An arginine on one of the helices of this protostome acyl carrier protein stands out in the binding site, where both chains of the starting antibody Fv meet it.

Target: KKFLSHVPLTLDMVNQRVLLVLRLYDKINPDKLTLESHFINDLGLDSLDHVEVIMAIEDEFGFEIPDSDAERLLTPAHIVQYIADKEDLH

Starting binder: VH: QVQLQQSGPELVKPGASVKMSCKASGYTFTLYFIGWVKQRTGQGLEWIGEIDPLNGQTYYNEKFKDKATLTADKSSNTAYMQLSSLTSEDSAVYFCARIVMAYGDSMAYWGQGTTVTVSS VL: DIELTQSPASLSASVGETVTITCRASGNIDNRLAWYQQKQGKSPQLLVYKASNLADGVPSRFSGSGSGTQYSLKINSLQPEDFGSYYCQHSSSSSSYTFGGGTKLEIK

The two are predicted to dock like this:
Amino acid sequence: KKFLSHVPLTLDMVNQRVLLVLRLYDKINPDKLTLESHFINDLGLDSLDHVEVIMAIEDEFGFEIPDSDAERLLTPAHIVQYIADKEDLH
Amino acid sequence: QVQLQQSGPELVKPGASVKMSCKASGYTFTLYFIGWVKQRTGQGLEWIGEIDPLNGQTYYNEKFKDKATLTADKSSNTAYMQLSSLTSEDSAVYFCARIVMAYGDSMAYWGQGTTVTVSS
Amino acid sequence: DIELTQSPASLSASVGETVTITCRASGNIDNRLAWYQQKQGKSPQLLVYKASNLADGVPSRFSGSGSGTQYSLKINSLQPEDFGSYYCQHSSSSSSYTFGGGTKLEIK
């Protein structure tokens, strides 16, 4: 968190941090995890698991994701896009 | 700069099909959904559907699910819409737009539109 | 599905006036509302997202407000380039996008 105040957040850093958070979630098989992996269809998460994943992402990046936005975030790539636009990354 | 360049106007006969394109540049194509919107002359905007270019998953307005087919080609950064069994009701301008999830699924970038004219 | 009702359907105003266009939703849309401007013969342009956030490059004379089911777009000190059609838009899911019927703004 302190290093973010001195180093601009990049898209590559967002990718890596999102995948790291997801790899550490105990119900995700890391061997099946890619930016394309659908949380429900490919990774087998239920709706409660999806909420927990979104909360873990919120904790990592330090902002809240409204439920209505979160419902659209069904792959790691969707989460990356959301963070990129939220943080205005270029 | 983010740009969506659509294919040129089409003059087609009833019963035929037409396929139009939406070529993206200036951003990572696979990161954002592409949505499609219909506008008949002098009329409002009507949602057709969207595609996730990363995996090809499509979502349609029920009204258009038997009319429109959305595809995407990652290698050319191009989304496509095919309209089938054309009637005069299909004569319209068709827009593609990039969906921004952080903006509440608003469309911040639009193509210039493709005009389809179905002549009797 | 959510329905959006825009009013008025058409409006005439003079340069320098302030106008307000409204969009009423058939149910609570939790500020997930966008406003677009469309000039004759052109594609729509995003003005406002999530009810009150001004899109990049949009003049500050435009503002959005509202909550729940009632939303407004306000244009202060109208300029000649502001004439055209205005649309509100909401999305509740990938297959449930809705546009309002539009408001045609004519400058006197």
């Amino acid at each position: 968190k302190k290093f973010l105040s001195h180093v601009p957040l990049t898209l590559d850093m967002v990718n890596q941090r999102v995948l790291l958070v997801l790899r550490l979630y105990d119900k995700i098989n890391p061997d099946k995890l890619t930016l394309e992996s659908h949380f429900i269809n490919d990774l087998g998460l239920d709706s409660l698991d999806h909420v927990e994943v979104i909360m873990a992402i919120e904790d990592e990046f330090g902002f809240e994701i409204p439920d209505s936005d979160a419902e659209r975030l069904l792959t790691p790539a969707h989460i990356v896009q959301y963070i990129a636009d939220k943080e205005d990354l270029h | 700069q983010v740009q969506l360049q659509q294919s040129g106007p089409e003059l087609v006969k009833p019963g035929a099909s037409v396929k139009m394109s939406c070529k993206a540049s200036g951003y990572t194509f696979t990161l954002y959904f592409i949505g499609w919107v219909k506008q008949r002359t002098g009329q409002g905007l009507e949602w057709i559907g969207e595609i996730d270019p990363l995996n090809g998953q499509t979502y349609y307005n029920e009204k258009f699910k038997d009319k429109a087919t959305l595809t995407a080609d990652k290698s050319s950064n191009t989304a496509y819409m095919q309209l089938s069994s054309l009637t005069s009701e299909d004569s319209a301008v068709y827009f593609c737009a990039r969906i921004v999830m952080a903006y509440g699924d608003s469309m911040a970038y639009w193509g210039q539109g493709t005009t389809v004219t179905v002549s009797s | 599905d959510i329905e959006l009702t825009q009013s008025p359907a058409s409006l005439s105003a003079s340069v320098g006036e302030t106008v307000t266009i409204t969009c009423r939703a058939s149910g609570n849309i939790d500020n997930r509302l966008a406003w677009y401007q469309q000039k004759q013969g052109k594609s729509p342009q995003l003005l406002v997202y999530k009810a009150s956030n001004l899109a990049d490059g949009v003049p500050s004379r435009f503002s959005g407000s509202g909550s729940g089911t009632q939303y407004s777009l306000k244009i202060n000190s109208l300029q000649p380039e502001d004439f055209g059609s205005y649309y509100c838009q909401h999305s509740s899911s990938s297959s449930s996008y809705t546009f309002g019927g539009g408001t045609k703004l004519e400058i006197k």

Every structure and outcome here comes from computation rather than experiment. H: and L: mark the binder's heavy and light chains, and unprefixed residues, like that arginine, Arg72, are the target's. Numbering is sequential along each chain. Each variant is built on and compared with the incumbent, the best design so far.

What would you expect L:R32Y/L:Y97W to do to binding? L:Arg32 rests on Ser68 and pairs with Asp69, while L:Tyr97 hydrogen-bonds to Arg72. The prediction is much weaker binding. No reliable structure emerges, so the loss of those polar partners is only a possible cause.

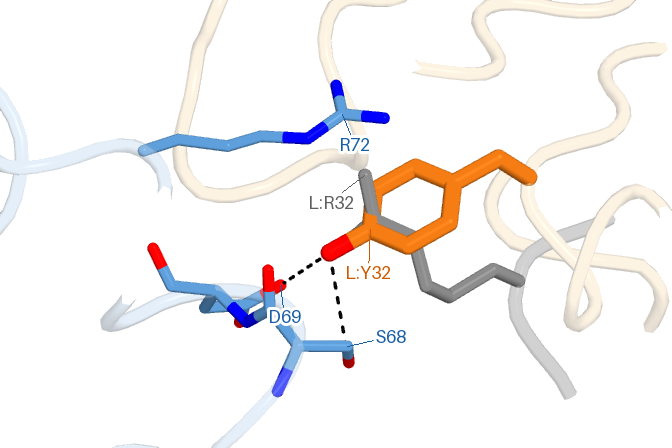
L:R32Y near Ser68, Asp69 and Arg72, with the old side chain gray, the new one orange and target residues blue. Here and below, any dashes link polar atoms that lie close in one sampled model; the discussion ignores those that don't recur across predictions.

Which direction does binding move with H:L54I/H:V100D/H:A102F, where the old residues touch Glu36, Asp85 and Tyr82, respectively? Upward, as modelled, and this becomes the incumbent. H:Ile54 adds Leu35, and H:Phe102 spreads across Tyr82, Asp85 and Lys86. The extra packing plausibly outweighs placing H:Asp100 beside the similarly negative Asp85.

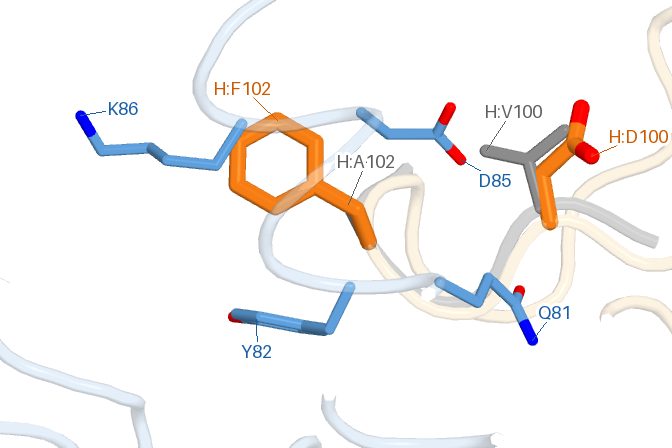
H:A102F/H:V100D near Tyr82, Asp85 and Lys86.

Does H:L31I/L:R32T strengthen, weaken or preserve binding? H:Leu31 touches Leu11, Ala77 and Val80, its backbone bonding to Gln81, and L:Arg32 holds Ser68 and Asp69. It weakens it greatly, by this estimate. The binder cannot be placed with confidence, though threonine could not keep the Asp69 salt bridge.

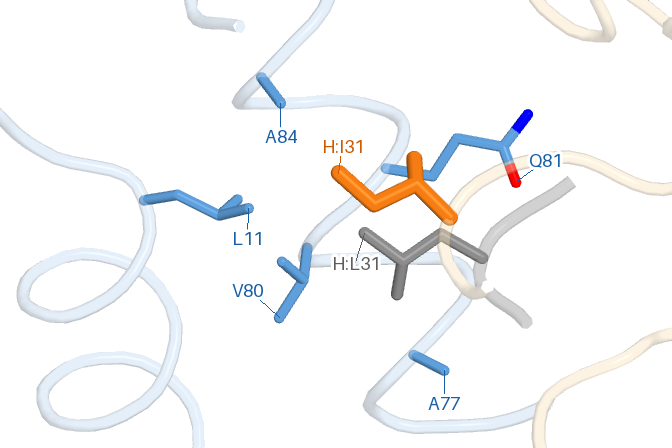
H:L31I near Leu11, Ala77, Val80 and Gln81.

Is H:Y32R/H:D100V/L:S93Q a favourable change? H:Tyr32 lies against Gln81 and hydrogen-bonds to Asp85, H:Asp100 sits near Asp85, and L:Ser93 grazes Arg72. Yes, it is predicted to be favourable, and all three mutations carry forward. H:Arg32 bonds to the Leu89 backbone and, like H:Arg98, forms a salt bridge with Asp85. H:Val100 rests on Asp85, and L:Gln93 on Arg72. Replacing repulsion with attraction around Asp85 probably contributes.

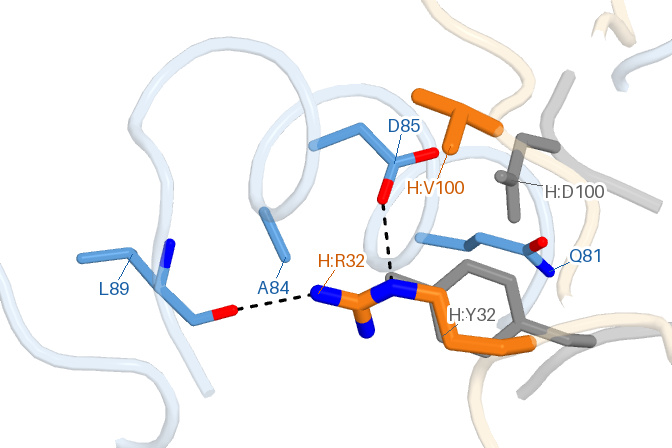
H:Y32R/H:D100V near Gln81, Asp85 and Leu89.

How does binding shift, if at all, with H:F33M/H:F102L/L:Q93R? H:Phe33 meets His78 and Gln81, H:Phe102 covers Tyr82, Asp85 and Lys86, and L:Gln93 touches Arg72. It shifts far downward in the model. H:Leu102 keeps the same neighbours, but H:Met33 loses His78 and L:Arg93 only brushes Arg72. Lost aromatic packing and like charges may both matter.

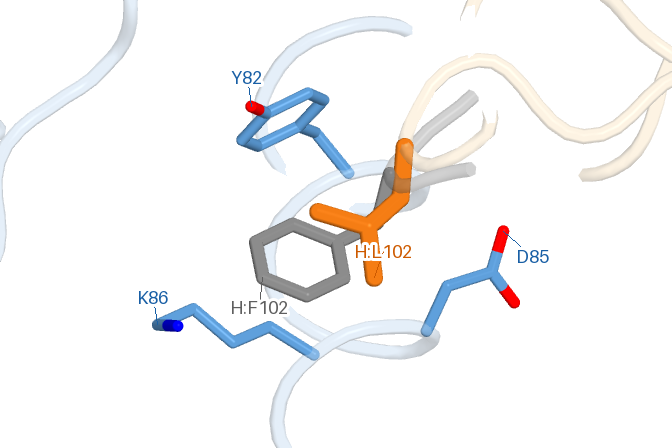
H:F102L near Tyr82, Asp85 and Lys86.

Does H:L31T/H:F102A leave the target bound more firmly? H:Leu31 contacts Leu11, Ala77 and Gln81, and H:Phe102 still spans Tyr82, Asp85 and Lys86. No, less firmly, as computed. H:Thr31 skims Leu11 and Gln81, and the H:Arg98 salt bridge goes. H:Ala102 keeps its neighbours but presumably buries less of them.

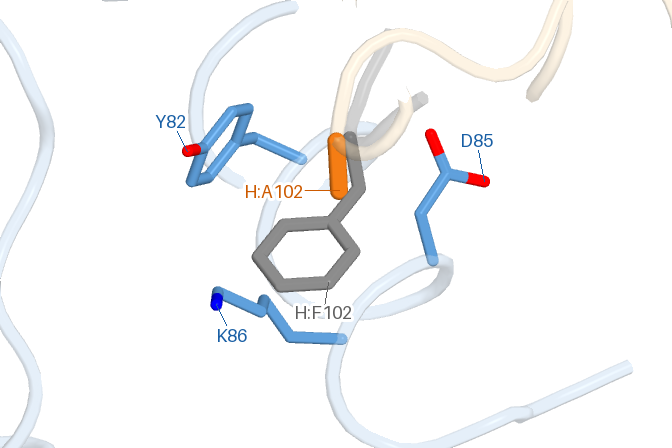
H:F102A near Tyr82, Asp85 and Lys86.

What should H:L31F/H:I54Y do, replacing the leucine against Leu11 and Ala77 and the isoleucine against Glu36? It is expected to weaken binding. Yet H:Phe31 adds Val80, and H:Tyr54 adds Leu35 and Ala77, so the contacts do not explain the result.

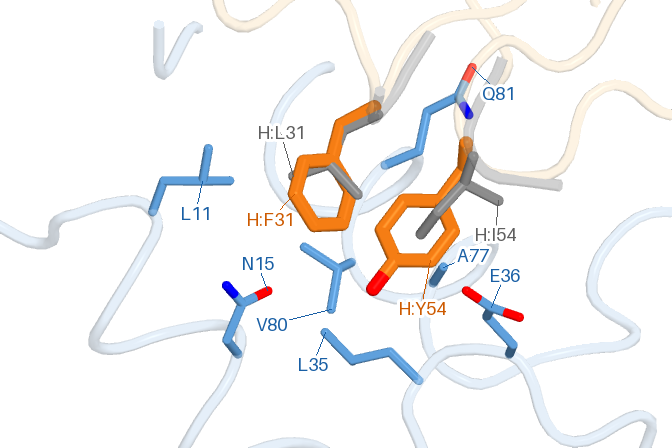
H:L31F/H:I54Y near Leu11, Leu35, Glu36, Ala77 and Val80.

Which way does binding go with H:T28F/H:R32T/H:M101Y? H:Thr28 touches Leu11 and bonds to the His90 backbone, H:Arg32 pairs with Asp85, and H:Met101 lies among Arg72, His78 and Gln81. Steeply downward, the prediction says. H:Phe28 loses His90, H:Thr32 loses Asp85, and H:Tyr101 settles against Leu73, His78 and Tyr82. The missing polar bonds are a likely cost.

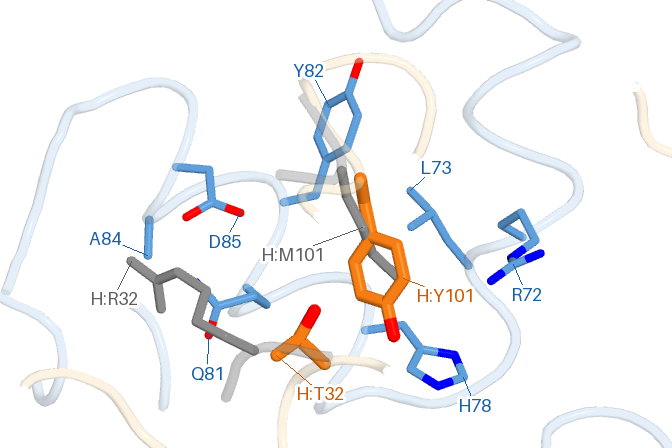
H:M101Y/H:R32T near Arg72, His78, Tyr82 and Asp85.

What is your best estimate for H:R32N/H:D52T, given that H:Arg32 engages Gln81, Asp85 and Leu89, and H:Asp52 hydrogen-bonds to His78? Computed binding weakens. H:Asn32 keeps only Gln81, H:Thr52 scarcely reaches His78, and H:Thr28 loses its bonds to His90. Both replacements seem to lack the reach of their predecessors.

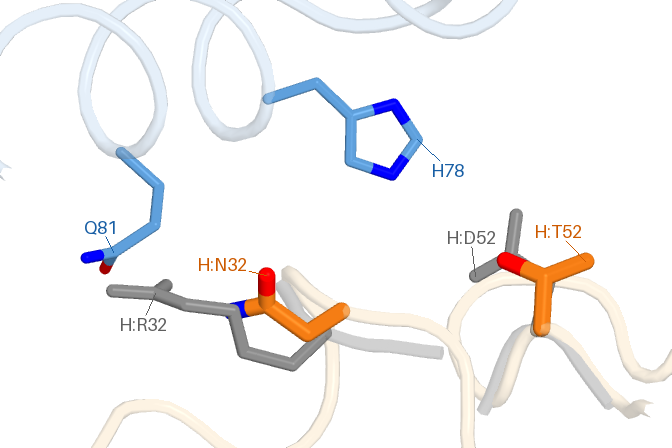
H:R32N/H:D52T near His78 and Gln81, with the old binder laid onto the new pose.

Would you call H:L31T/H:R32F favourable? The leucine touches Leu11 and Ala77, and the arginine bonds to Asp85 and Leu89. The model does, and this variant becomes the incumbent. H:Thr31 rests on Leu11 and Gln81, while H:Phe32 lies across Gln81, Ala84, Asp85 and His90. Broad packing apparently compensates for the lost salt bridges to Asp85. Notice that H:L31T also appeared in a losing variant, so a group's outcome says little about any one member.

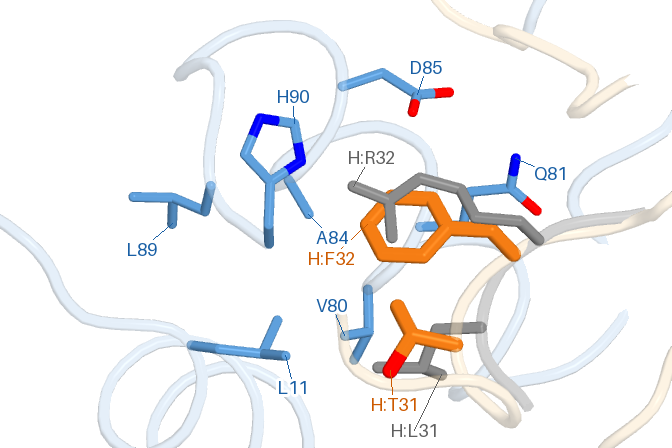
H:R32F/H:L31T near Leu11, Gln81, Ala84, Asp85 and His90.

What shift, if any, comes with H:T31I/H:F33Y/L:D30G? H:Thr31 touches Leu11 and Gln81, H:Phe33 leans on His78, and L:Asp30 grazes Ser68. Predicted binding shifts sharply downward. H:Ile31 loses Leu11, while L:Gly30 stays marginal. H:Tyr33 gains a hydrogen bond to His78 as H:Asp52 loses its own, suggesting that the new hydroxyl displaces a useful partner.

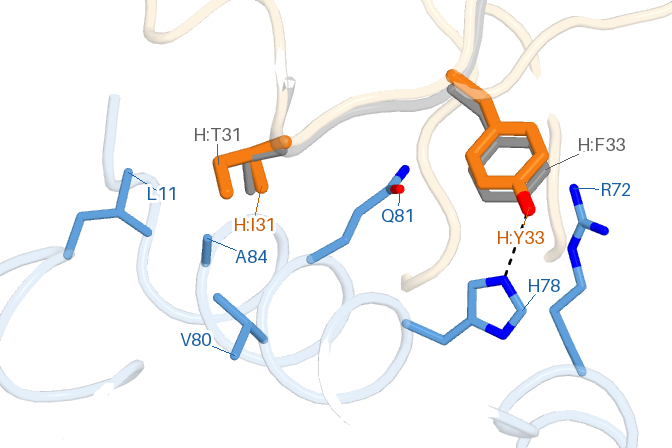
H:T31I/H:F33Y near Leu11, His78 and Gln81.

Is the target held more firmly after H:T31N/L:R32H, which replaces the threonine on Leu11 and Gln81 and the arginine on Ser68 and Asp69? No, far less firmly, as modelled. H:Asn31 hydrogen-bonds to Gln81 and L:His32 to Ser68, but these bonds seem poor substitutes for the Leu11 contact and the Asp69 salt bridge.

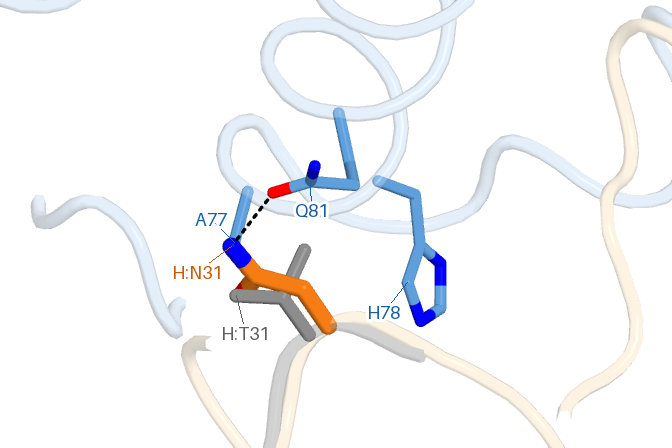
H:T31N near Ala77, His78 and Gln81, with the old binder laid onto the new pose.

What do you expect from H:Y27S/H:I54R/H:D105Y? H:Tyr27 touches His90, H:Ile54 meets Leu35, Glu36 and Ala77, and H:Asp105 pairs with Arg72. Binding is predicted to weaken greatly. H:Arg54 gains a salt bridge to Glu36, but H:Ser27 loses contact, H:Tyr105 meets Asp69 and Arg72 without a charge, and the binder moves. Loosening the hold on Arg72 and His90 probably outweighs the gain.

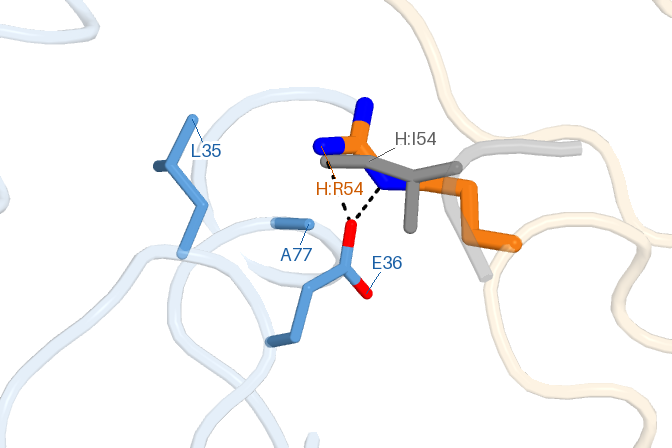
H:I54R near Leu35, Glu36 and Ala77.

Where does H:F33H/H:R98G/H:M101L take binding? H:Phe33 rests on His78, H:Arg98 bonds to His90, and H:Met101 nestles among Arg72, His78, Gln81 and Tyr82. Far downward, by computation. The binder repositions, with H:His33 bonding to Arg72, H:Gly98 making no lasting contact, and H:Leu101 trading Gln81 and Tyr82 for Leu73. Disrupted central packing may be responsible.

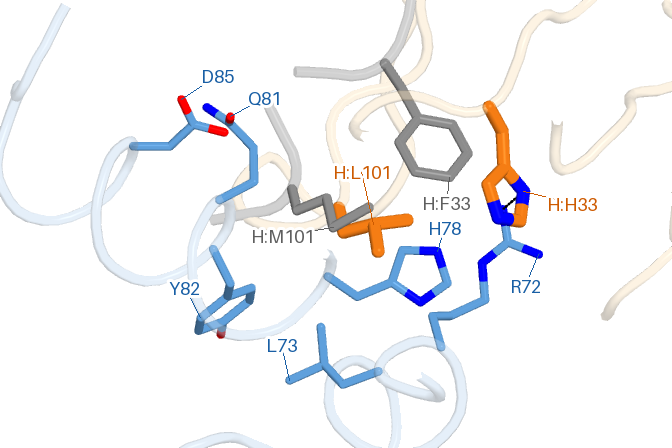
H:M101L/H:F33H near Arg72, Leu73, His78, Gln81 and Tyr82.

Will H:F32R/H:F33I/H:D105Q strengthen, weaken or preserve binding? H:Phe32 covers Gln81, Ala84, Asp85 and His90, H:Phe33 meets His78, and H:Asp105 pairs with Arg72. It weakens it greatly, by this estimate. H:Arg32 recovers its Asp85 salt bridge, but H:Ile33 loses His78 and H:Gln105 touches Arg72 without balancing its charge. Those losses, along with the narrower packing of H:Arg32, plausibly add up.

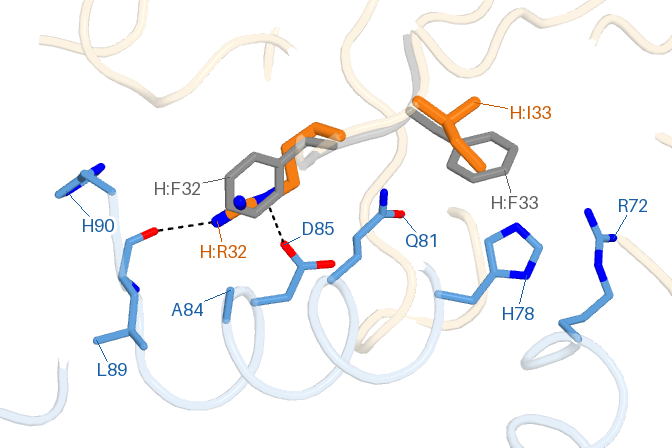
H:F32R/H:F33I near His78, Gln81, Asp85 and His90.

The best design overall carries H:L31T/H:Y32F/H:L54I/H:A102F/L:S93Q and is predicted to bind far better than the start, with a confidently modelled interface.

Final binder: VH: QVQLQQSGPELVKPGASVKMSCKASGYTFTTFFIGWVKQRTGQGLEWIGEIDPINGQTYYNEKFKDKATLTADKSSNTAYMQLSSLTSEDSAVYFCARIVMFYGDSMAYWGQGTTVTVSS VL: DIELTQSPASLSASVGETVTITCRASGNIDNRLAWYQQKQGKSPQLLVYKASNLADGVPSRFSGSGSGTQYSLKINSLQPEDFGSYYCQHSSQSSSYTFGGGTKLEIK

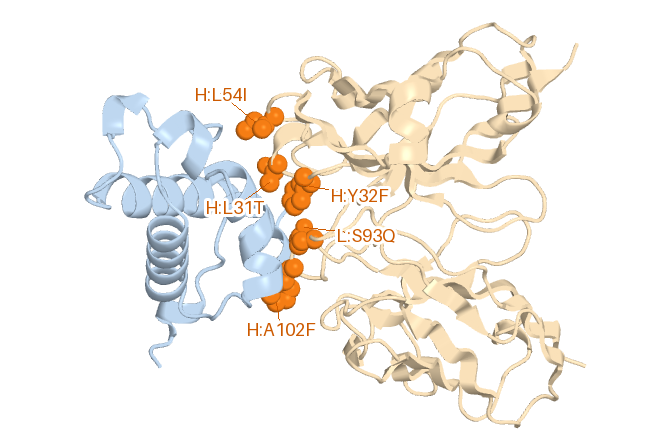
The final complex, with the target pale blue, the binder pale orange and side chains that differ from the start as orange spheres.

So what does this target want? The predictions favour complementary charges at one end of the site: acidic H:Glu50 and H:Asp105 for Arg72, and basic L:Arg32 and L:Lys50 for Asp69. Along the helix from His78 to Lys86 they favour broad packing, with aromatic rings at H:32, H:33 and H:102, a flexible methionine at H:101, and H:Asp52 bonded to His78. At the edges, they favour H:Thr28 holding the His90 backbone, H:Thr31 against Leu11, and an aliphatic H:Ile54 by Leu35.

Because the mutations came in groups, advice on single positions remains an inference. Still, the predictions argue against an acid beside Asp85, a short polar residue at H:32, and any tested replacement of H:Phe33, H:Met101, H:Asp105 or L:Arg32. They give little reason to chase a new hydrogen bond or salt bridge at the expense of those contacts.